Scientist: The target is UPF0260 protein D5R81_04100, from Gammaproteobacteria.

Its sequence is: MPFWESKSLAEMSTEEWESLCDGCGKCCLNKLIDDDTEKLYYTNSACKLLNLKQCSCKKYKNRLSIIPECTVIKIQDLPELDWLPESCAYKRLYLGQKLPSWHPLITGSKSEMHKKGMSVRGKAVCKTKIDDIENHIVSWPLEFIE

The starting minibinder is: SLERQRELLIRRLRRIGTPRARELVRLLRRAERDPRLRRLFERSVEEVHRAYGLSKRFLFAGMQKLQADLAERFLAAVKAAQ

The predicted pose of the binder on its target:
């Protein structure tokens, strides 16, 4: 059995834990919460450190020095990360669900993830100045296929 | 509401955990009972709404530039008032 089916999240090595990230880029998108309904909305506006073509962080090791509010996903934080997309491996495994069929650990690359539209590649913009962030609200990050 | 935005920012800063973030958490907690600090925070939230064209019904959440901007504006406002 592969490690993500045979091990609890707490039993995973650092290398195994890090490999669960599909690199979708959705956690780097700015988010809004409707104060009245508590509904979460994603925007297509991404963190300035996100490489939009490679769908990866430009300065991963130093990102907290540059963006102190950057999320570092730790196992103890998962109960409070319900804003994570339904496709996120950390969320799915925490909830006892299987990895998506397109996940890079299953297919060997990010290729199928991008083809199925499960990443931010080609859909996100990096804006250092956002005058009308409500016009950037999008629904595709919450959509899950398979 | 202003209090929900304050709570979201506190949660974020606690995850960051730097000495500066901890100082901001203490100030934000004091704003609950200190009207002067509460008013400074309220103005900072209004400034972020205006700067980003965001209606007042929305709260900033997650890894957003807006939360970082809010924290910086609030700290600056507190220092300017001293």
């Amino acid at each position: 059995m592969p490690f993500w089916e045979s091990k609890s999240l707490a039993e995973m090595s650092t290398e195994e834990w890090e490999s669960l990230c599909d690199g979708c880029g959705k956690c780097c998108l700015n988010k809004l919460i409707d104060d009245d309904t508590e509904k979460l909305y994603y925007t297509n506006s991404a963190c300035k450190l996100l490489n939009l073509k490679q769908c990866s962080c430009k300065k991963y090791k130093n990102r907290l020095s540059i963006i102190p509010e950057c999320t570092v996903i730790k196992i103890q934080d998962l109960p409070e990360l319900d804003w994570l997309p339904e496709s996120c491996a950390y969320k799915r495994l925490y909830l006892g669900q299987k990895l998506p069929s397109w996940h890079p650990l299953i297919t060997g690359s990010k290729s199928e993830m991008h083809k199925k539209g499960m990443s931010v590649r080609g859909k996100a913009v990096c804006k250092t100045k956002i005058d009308d962030i409500e016009n950037h609200i999008v629904s595709w990050p919450l959509e899950f296929i398979e | 509401s202003l209090e929900r935005q304050r709570e979201l920012l506190i949660r974020r800063l606690r995850r960051i955990g730097t000495p500066r973030a901890r100082e901001l958490v203490r100030l934000l907690r004091r704003a609950e009972r200190d009207p002067r600090l509460r008013r400074l925070f309220e103005r900072s939230v209004e400034e972020v709404h205006r700067a980003y064209g965001l209606s007042k019904r929305f709260l900033f959440a997650g890894m957003q530039k807006l939360q970082a901007d809010l924290a910086e504006r609030f700290l600056a406002a507190v220092k300017a008032a001293q």

Colleague: The structures are computed models, and every effect on binding is predicted from them rather than measured.

Scientist: The first round is A68->R, in the binder's helix 4, where alanine only grazes target E69. What happens?

Colleague: Affinity is expected to stay about the same, so the start remains the running best. Arginine forms a salt bridge with E69 but also approaches target K48, so attraction and repulsion may cancel.

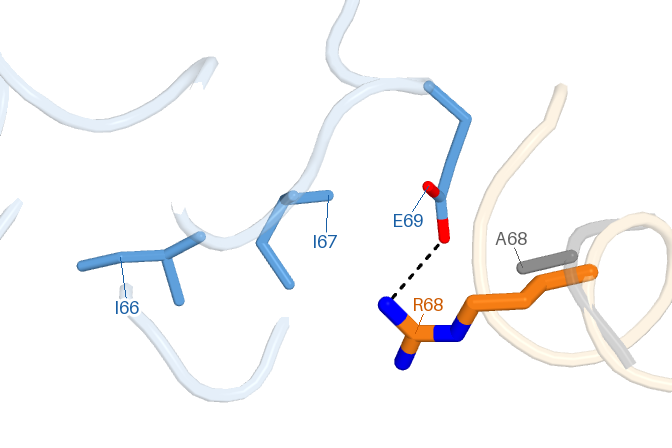
A68->R near target I66, I67 and E69, with the old side chain gray, the new one orange and target residues blue. Each close-up shows one of several predicted models, with close polar atoms joined by dashes; the discussion ignores those that don't recur across predictions.

Scientist: What about A61->D? This loop alanine rests against target I33 and shares a backbone hydrogen bond with target K31.

Colleague: It is expected to enhance affinity and becomes the running best. Aspartate keeps the same contacts, so nothing local explains the gain. Elsewhere, binder R20 gains a salt bridge to target E69, and binder Y52 settles against target I133.

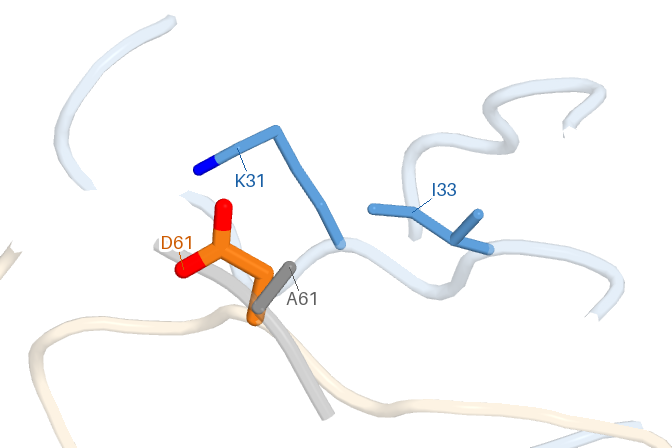
A61->D beside target K31 and I33.

Scientist: In helix 1, binder R12 lies against target E69. How does R12->K fare?

Colleague: A large reduction in affinity is expected, so arginine stays. The variant cannot be placed reliably on the target, leaving no contacts to interpret. Keeping the positive charge is apparently not enough.

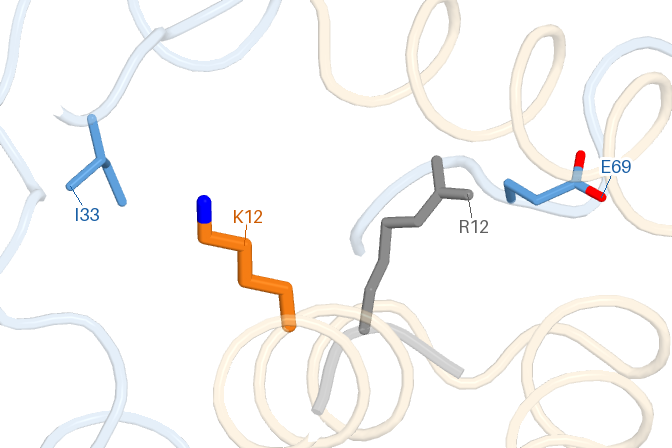
R12->K laid onto the earlier design's pose, with target I33 and E69.

Scientist: And F60->Y, in the binder's strand? The phenylalanine just brushes target K31 and L32.

Colleague: That is expected to reduce affinity sharply, and it is dropped. No trustworthy binding arrangement emerges, so the cause is unclear. Even a residue with little target contact can be sensitive to an added hydroxyl.

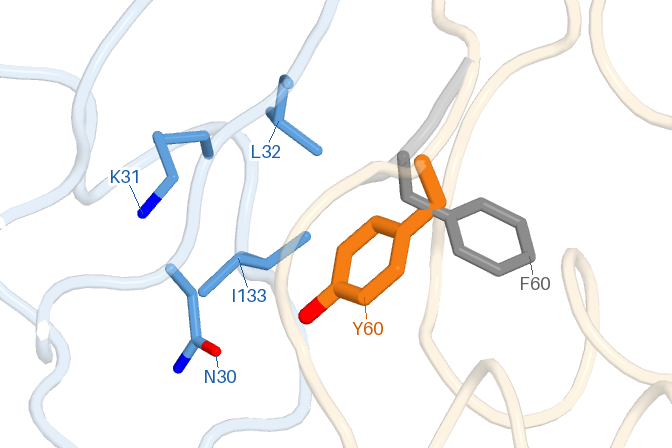
F60->Y with target N30, K31, L32 and I133.

Scientist: Next is R12->L + D61->A. The arginine contacts target E69, while the aspartate touches target I33 and pairs with the backbone of target K31.

Colleague: Together they are expected to enhance affinity, giving a new running best. Both positions keep those contacts, though binder R20 loses its salt bridge. With alanine restored, only L12 differs from the start, so leucine accounts for the gain over that design. Perhaps this site rewards nonpolar packing against the stem of E69 more than charge.

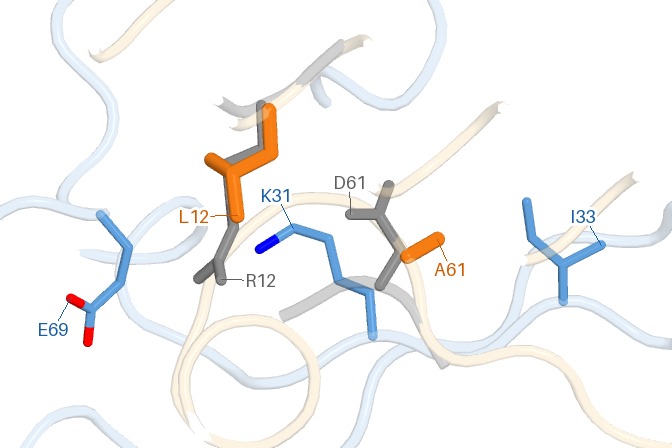
R12->L + D61->A with target K31, I33 and E69.

Scientist: Binder Q64, in a loop, skims target C27, L29, N30, K31 and E69. What does Q64->S do?

Colleague: Serine is expected to enhance affinity and is carried forward. It lightly touches N30, K31 and E69, while binder A61 now meets target L32 and binder R11 forms a salt bridge with target D82. A smaller side chain may let the loop seat better.

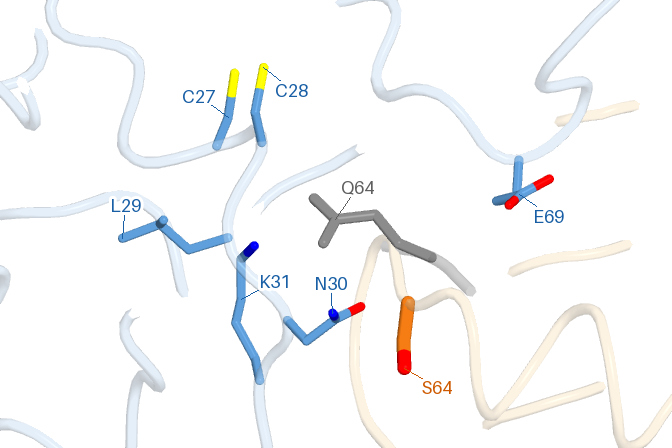
Q64->S among target C27, C28, L29, N30, K31 and E69.

Scientist: How about L66->F, in helix 4, where leucine leans on target N30?

Colleague: Expected affinity falls, so leucine stays. The ring keeps N30 and reaches target L32 and I133, but binder G53 loses its backbone hydrogen bond to target D131. The added bulk may displace that nearby loop.

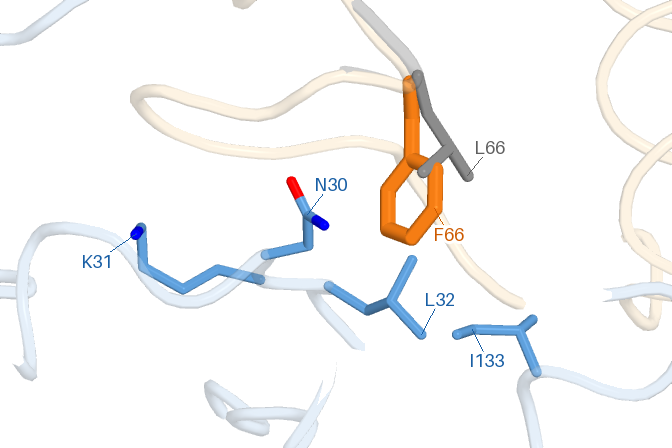
L66->F beside target N30, K31, L32 and I133.

Scientist: Then comes R11->E + L59->Y. R11 bridges to target D82 and bonds to the backbone of target E80. L59, in the strand, pairs with the backbone of target I33 and nestles against target I33 and D35.

Colleague: The pair is expected to reduce affinity and is set aside. Glutamate gives up the salt bridge and puts negative charge near E80. Tyrosine keeps leucine's contacts and hydrogen-bonds to target E38, but binder L8 leaves I33. Either change could be responsible.

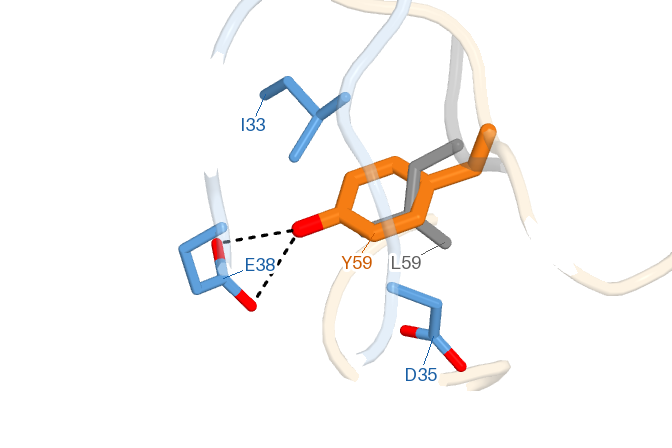
L59->Y with target I33, D35 and E38.

Scientist: What of R15->W + L59->W? Binder R15 lies across target D77 and L81, and L59 against target I33 and D35.

Colleague: They are expected to reduce affinity greatly, so neither is kept. W15 holds D77 but loses L81. W59 retains the backbone pairing and hydrogen-bonds to D35, yet no longer packs against I33. The broad rings may fit poorly, though their effects cannot be separated.

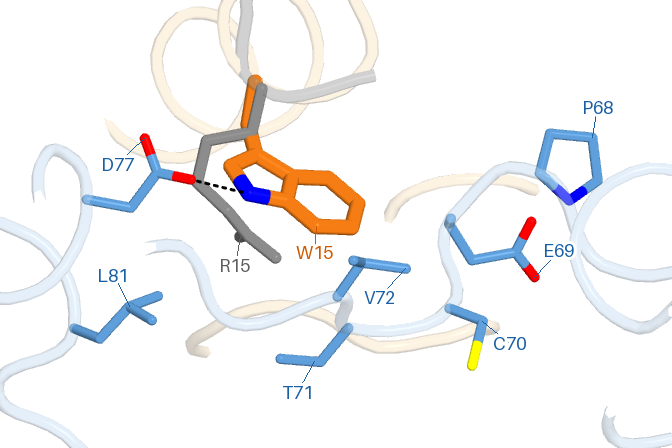
R15->W near target P68 through V72, D77 and L81.

Scientist: Now L59->Y + S64->N. The leucine sits on target I33 and D35, and the serine makes glancing contact with target N30, K31 and E69.

Colleague: Reduced affinity is expected, and the running best stands. Asparagine presses against N30 and bonds to the K31 backbone, while tyrosine again reaches target E38. Those bonds may not repay the contacts lost between binder L8 and I33 and between binder R11 and target D82.

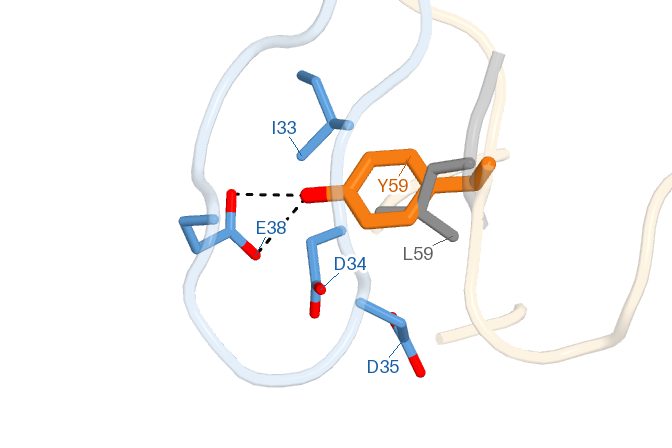
L59->Y alongside target I33, D34, D35 and E38.

Scientist: And I16->W + K65->L? I16, in helix 1, touches target P68 and E69, and K65 has a backbone hydrogen bond to target N30.

Colleague: This round is expected to reduce affinity, so both are dropped. Those contacts survive, and tryptophan adds a bond to the P68 backbone, but binder L12 comes away from E69. Tryptophan may crowd its neighbor, or losing lysine's charge may matter near an acidic surface.

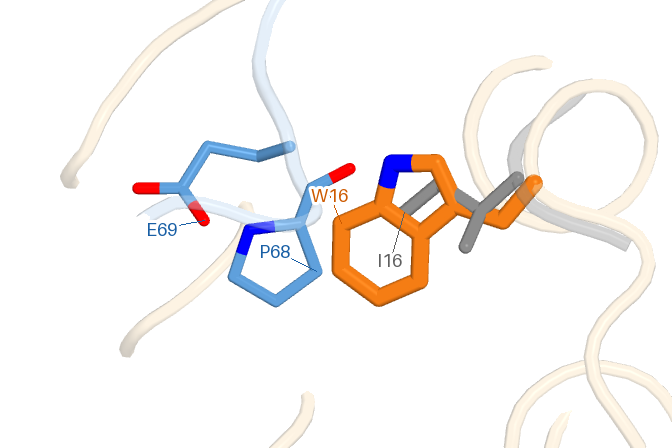
I16->W beside target P68 and E69.

Scientist: What does L59->Y do alone, replacing the leucine against target I33 and D35?

Colleague: By itself it is expected to reduce affinity, so leucine remains. The hydrogen bond to target E38 returns, and binder L8 loses I33, as in every variant with this tyrosine. Binder R11 and A61 also lose target D82 and L32, respectively. An aromatic ring here probably disturbs the packing around I33.

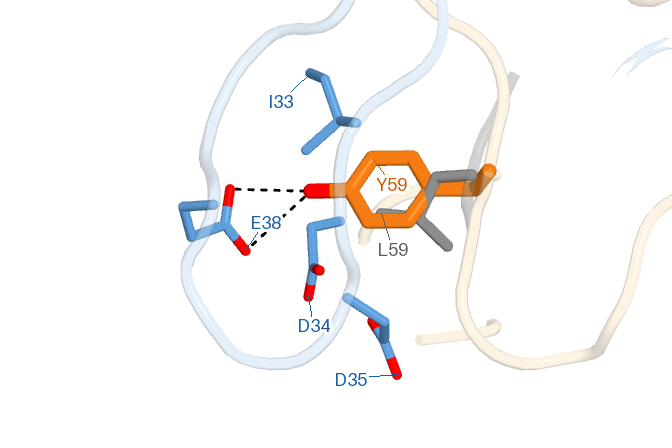
L59->Y near target I33, D34, D35 and E38.

Scientist: Next is Y52->H + G62->L. Y52, in helix 3, covers target I130 and I133 and makes backbone bonds to target D132 and I133. The loop glycine hardly reaches target W83.

Colleague: A steep drop in affinity is expected, and the running best is unchanged. Leucine does reach W83, but histidine keeps only the backbone bond to I133. Lost hydrophobic packing is a plausible cause, although replacing glycine could also strain the loop.

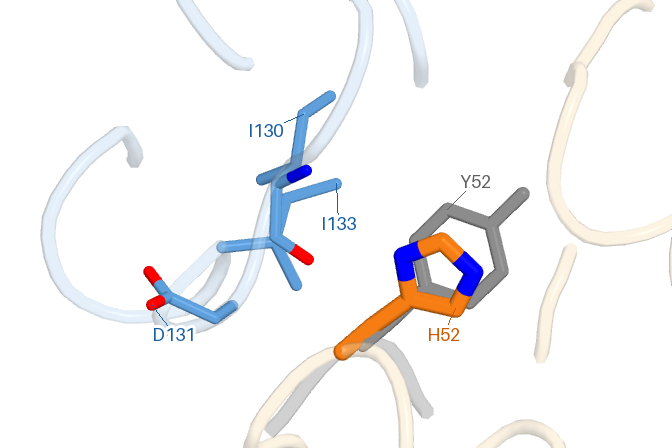
Y52->H with target I130, D131 and I133.

Scientist: How does L54->Y + L66->I compare? Loop residue L54 tucks among target L32, I133 and E134, while L66 meets target N30.

Colleague: It is expected to reduce affinity substantially and is not kept. Both new side chains contact only I133, and the backbone bond from binder G53 to target D131 disappears. The leucines seem to fit this patch better, though the loss cannot be pinned on either change.

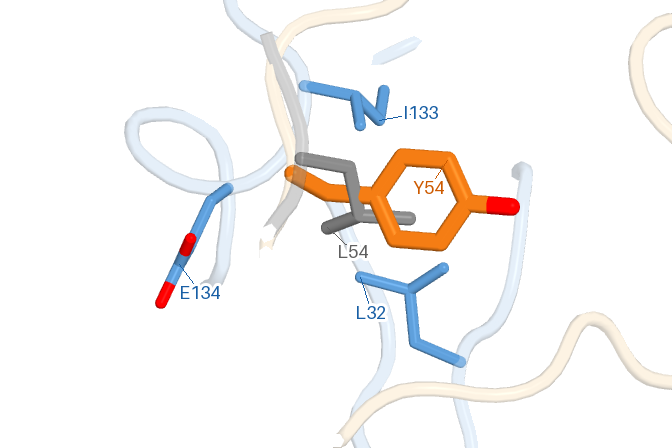
L54->Y among target L32, I133 and E134.

Scientist: What about G53->R + A61->V? Their backbones bond to target D131 and K31, respectively, and the alanine also touches target L32 and I33.

Colleague: Affinity is expected to fall a long way, so both are discarded. The modeled placement is too uncertain to explain why. Glycine may allow a turn that arginine resists, or branched valine may crowd the target's strand.

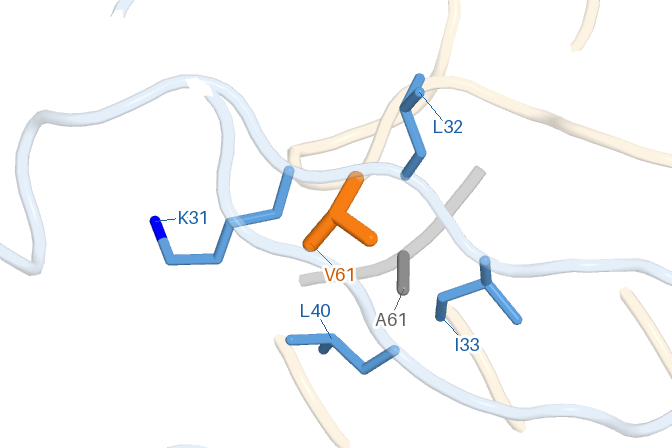
A61->V with target K31, L32, I33 and L40.

Scientist: And G53->Y + M63->Y? The glycine has that bond to target D131, and loop residue M63 lies against target C28, E69 and C70.

Colleague: This pair is also expected to reduce affinity severely and is rejected. Again there is no dependable model of the complex. Both rounds that replace G53 fare badly, which casts suspicion on losing glycine, but neither isolates it.

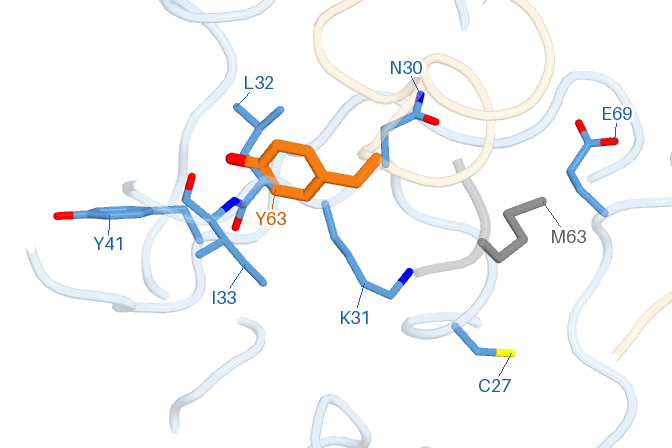
M63->Y laid onto the earlier design's pose, with target C27, N30 through I33, Y41 and E69.

Scientist: Then S1->G + M63->P. The terminal serine has a backbone hydrogen bond to target D35, and the methionine contacts target C28, E69 and C70.

Colleague: These are expected to enhance affinity, and both join the running best. Glycine keeps the D35 bond, proline trades methionine's contacts for target W83, and binder A61 gains packing against target K31. Proline may hold the loop in a suitable shape, but neither change can be credited alone.

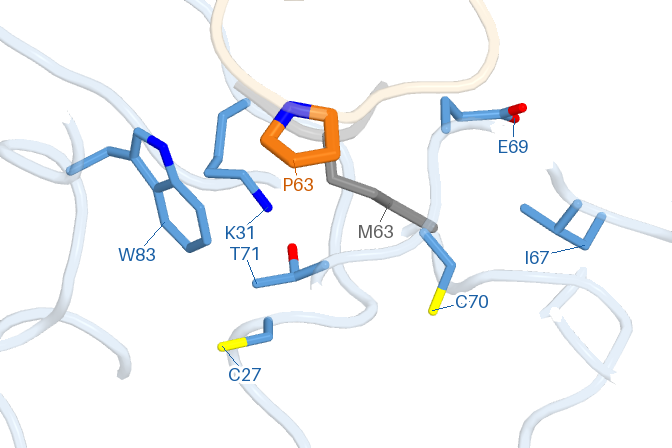
M63->P with target C27, K31, I67, E69, C70, T71 and W83.

Scientist: What follows from R11->Y + S64->H? R11 has its salt bridge to target D82, and S64 now rests on target N30.

Colleague: Expected affinity is much reduced, so neither carries forward. Tyrosine exchanges the bridge for packing and a hydrogen bond at target E80. Histidine bonds to the backbone of target C27 and meets target C28 and C70. Meanwhile, binder I16 and L59 lose their packing against target P68 and I33, respectively, suggesting that the new contacts shift the binder.

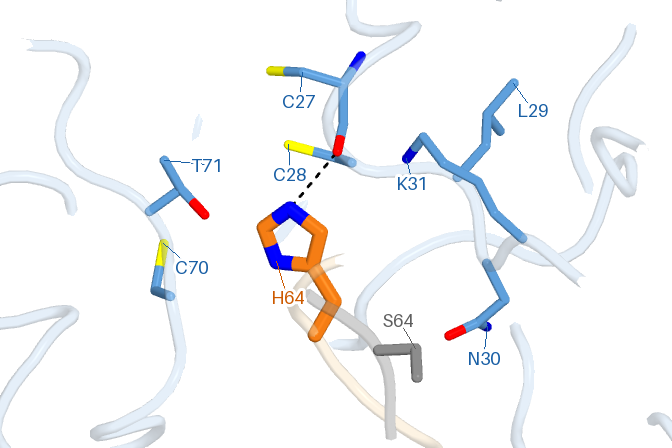
S64->H among target C27 through K31, C70 and T71.

Scientist: And K65->Q, where lysine's backbone bonds to target N30?

Colleague: Little difference in affinity is expected, and the running best keeps lysine. Glutamine makes the same backbone bond, which may be why the swap is tolerated.

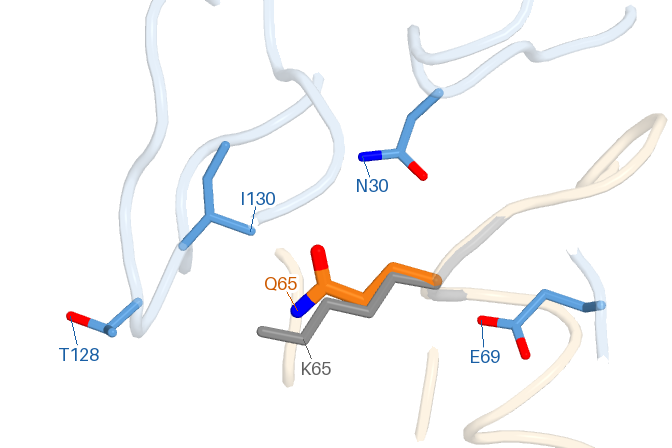
K65->Q near target N30, E69, T128 and I130.

Scientist: Which design is best overall?

Colleague: The one carrying S1->G + R12->L + M63->P + Q64->S. Its interface is modeled with confidence, and together these changes are expected to enhance affinity greatly over the start.

Its sequence is: GLERQRELLIRLLRRIGTPRARELVRLLRRAERDPRLRRLFERSVEEVHRAYGLSKRFLFAGPSKLQADLAERFLAAVKAAQ

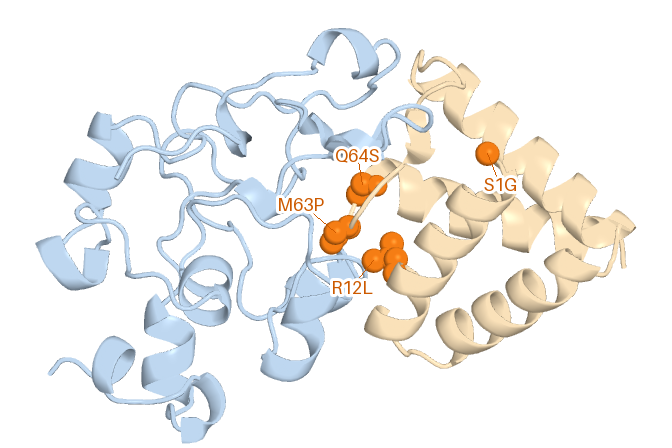
The whole final complex, with the target pale blue, the binder pale orange and side chains that differ from the start as orange spheres.

Scientist: So what does this target want from a binder?

Colleague: The predictions favor backbone pairing supported by closely fitted nonpolar side chains. Binder R57, L59 and A61 pair with target D35, I33 and K31, while binder Y52 and G53 pair with target D131 through I133. Aromatic Y52 and F58, with L54, cover the patch around target L32, I130, I133 and I137. Leucine is preferred over the aromatics tried at binder positions 59 and 66.

Along helix 1, the favored design sets aliphatic L8, L12 and I16 against target I33, P68 and E69, with R11 and R15 facing target D82 and D77. Its loop has a small serine at 64 and proline at 63, the latter assessed only alongside G1. Binder positions 65 and 68 tolerate glutamine and arginine, respectively.

The predictions argue against lysine at binder position 12 and tyrosine at 60. Less certainly, since the changes come in pairs, they discourage replacing R11, Y52, G53 or L54, or putting tryptophan at 15 or 16. Above all, they disfavor larger side chains that gain a contact while disturbing the backbone pairing or the packing around target I33.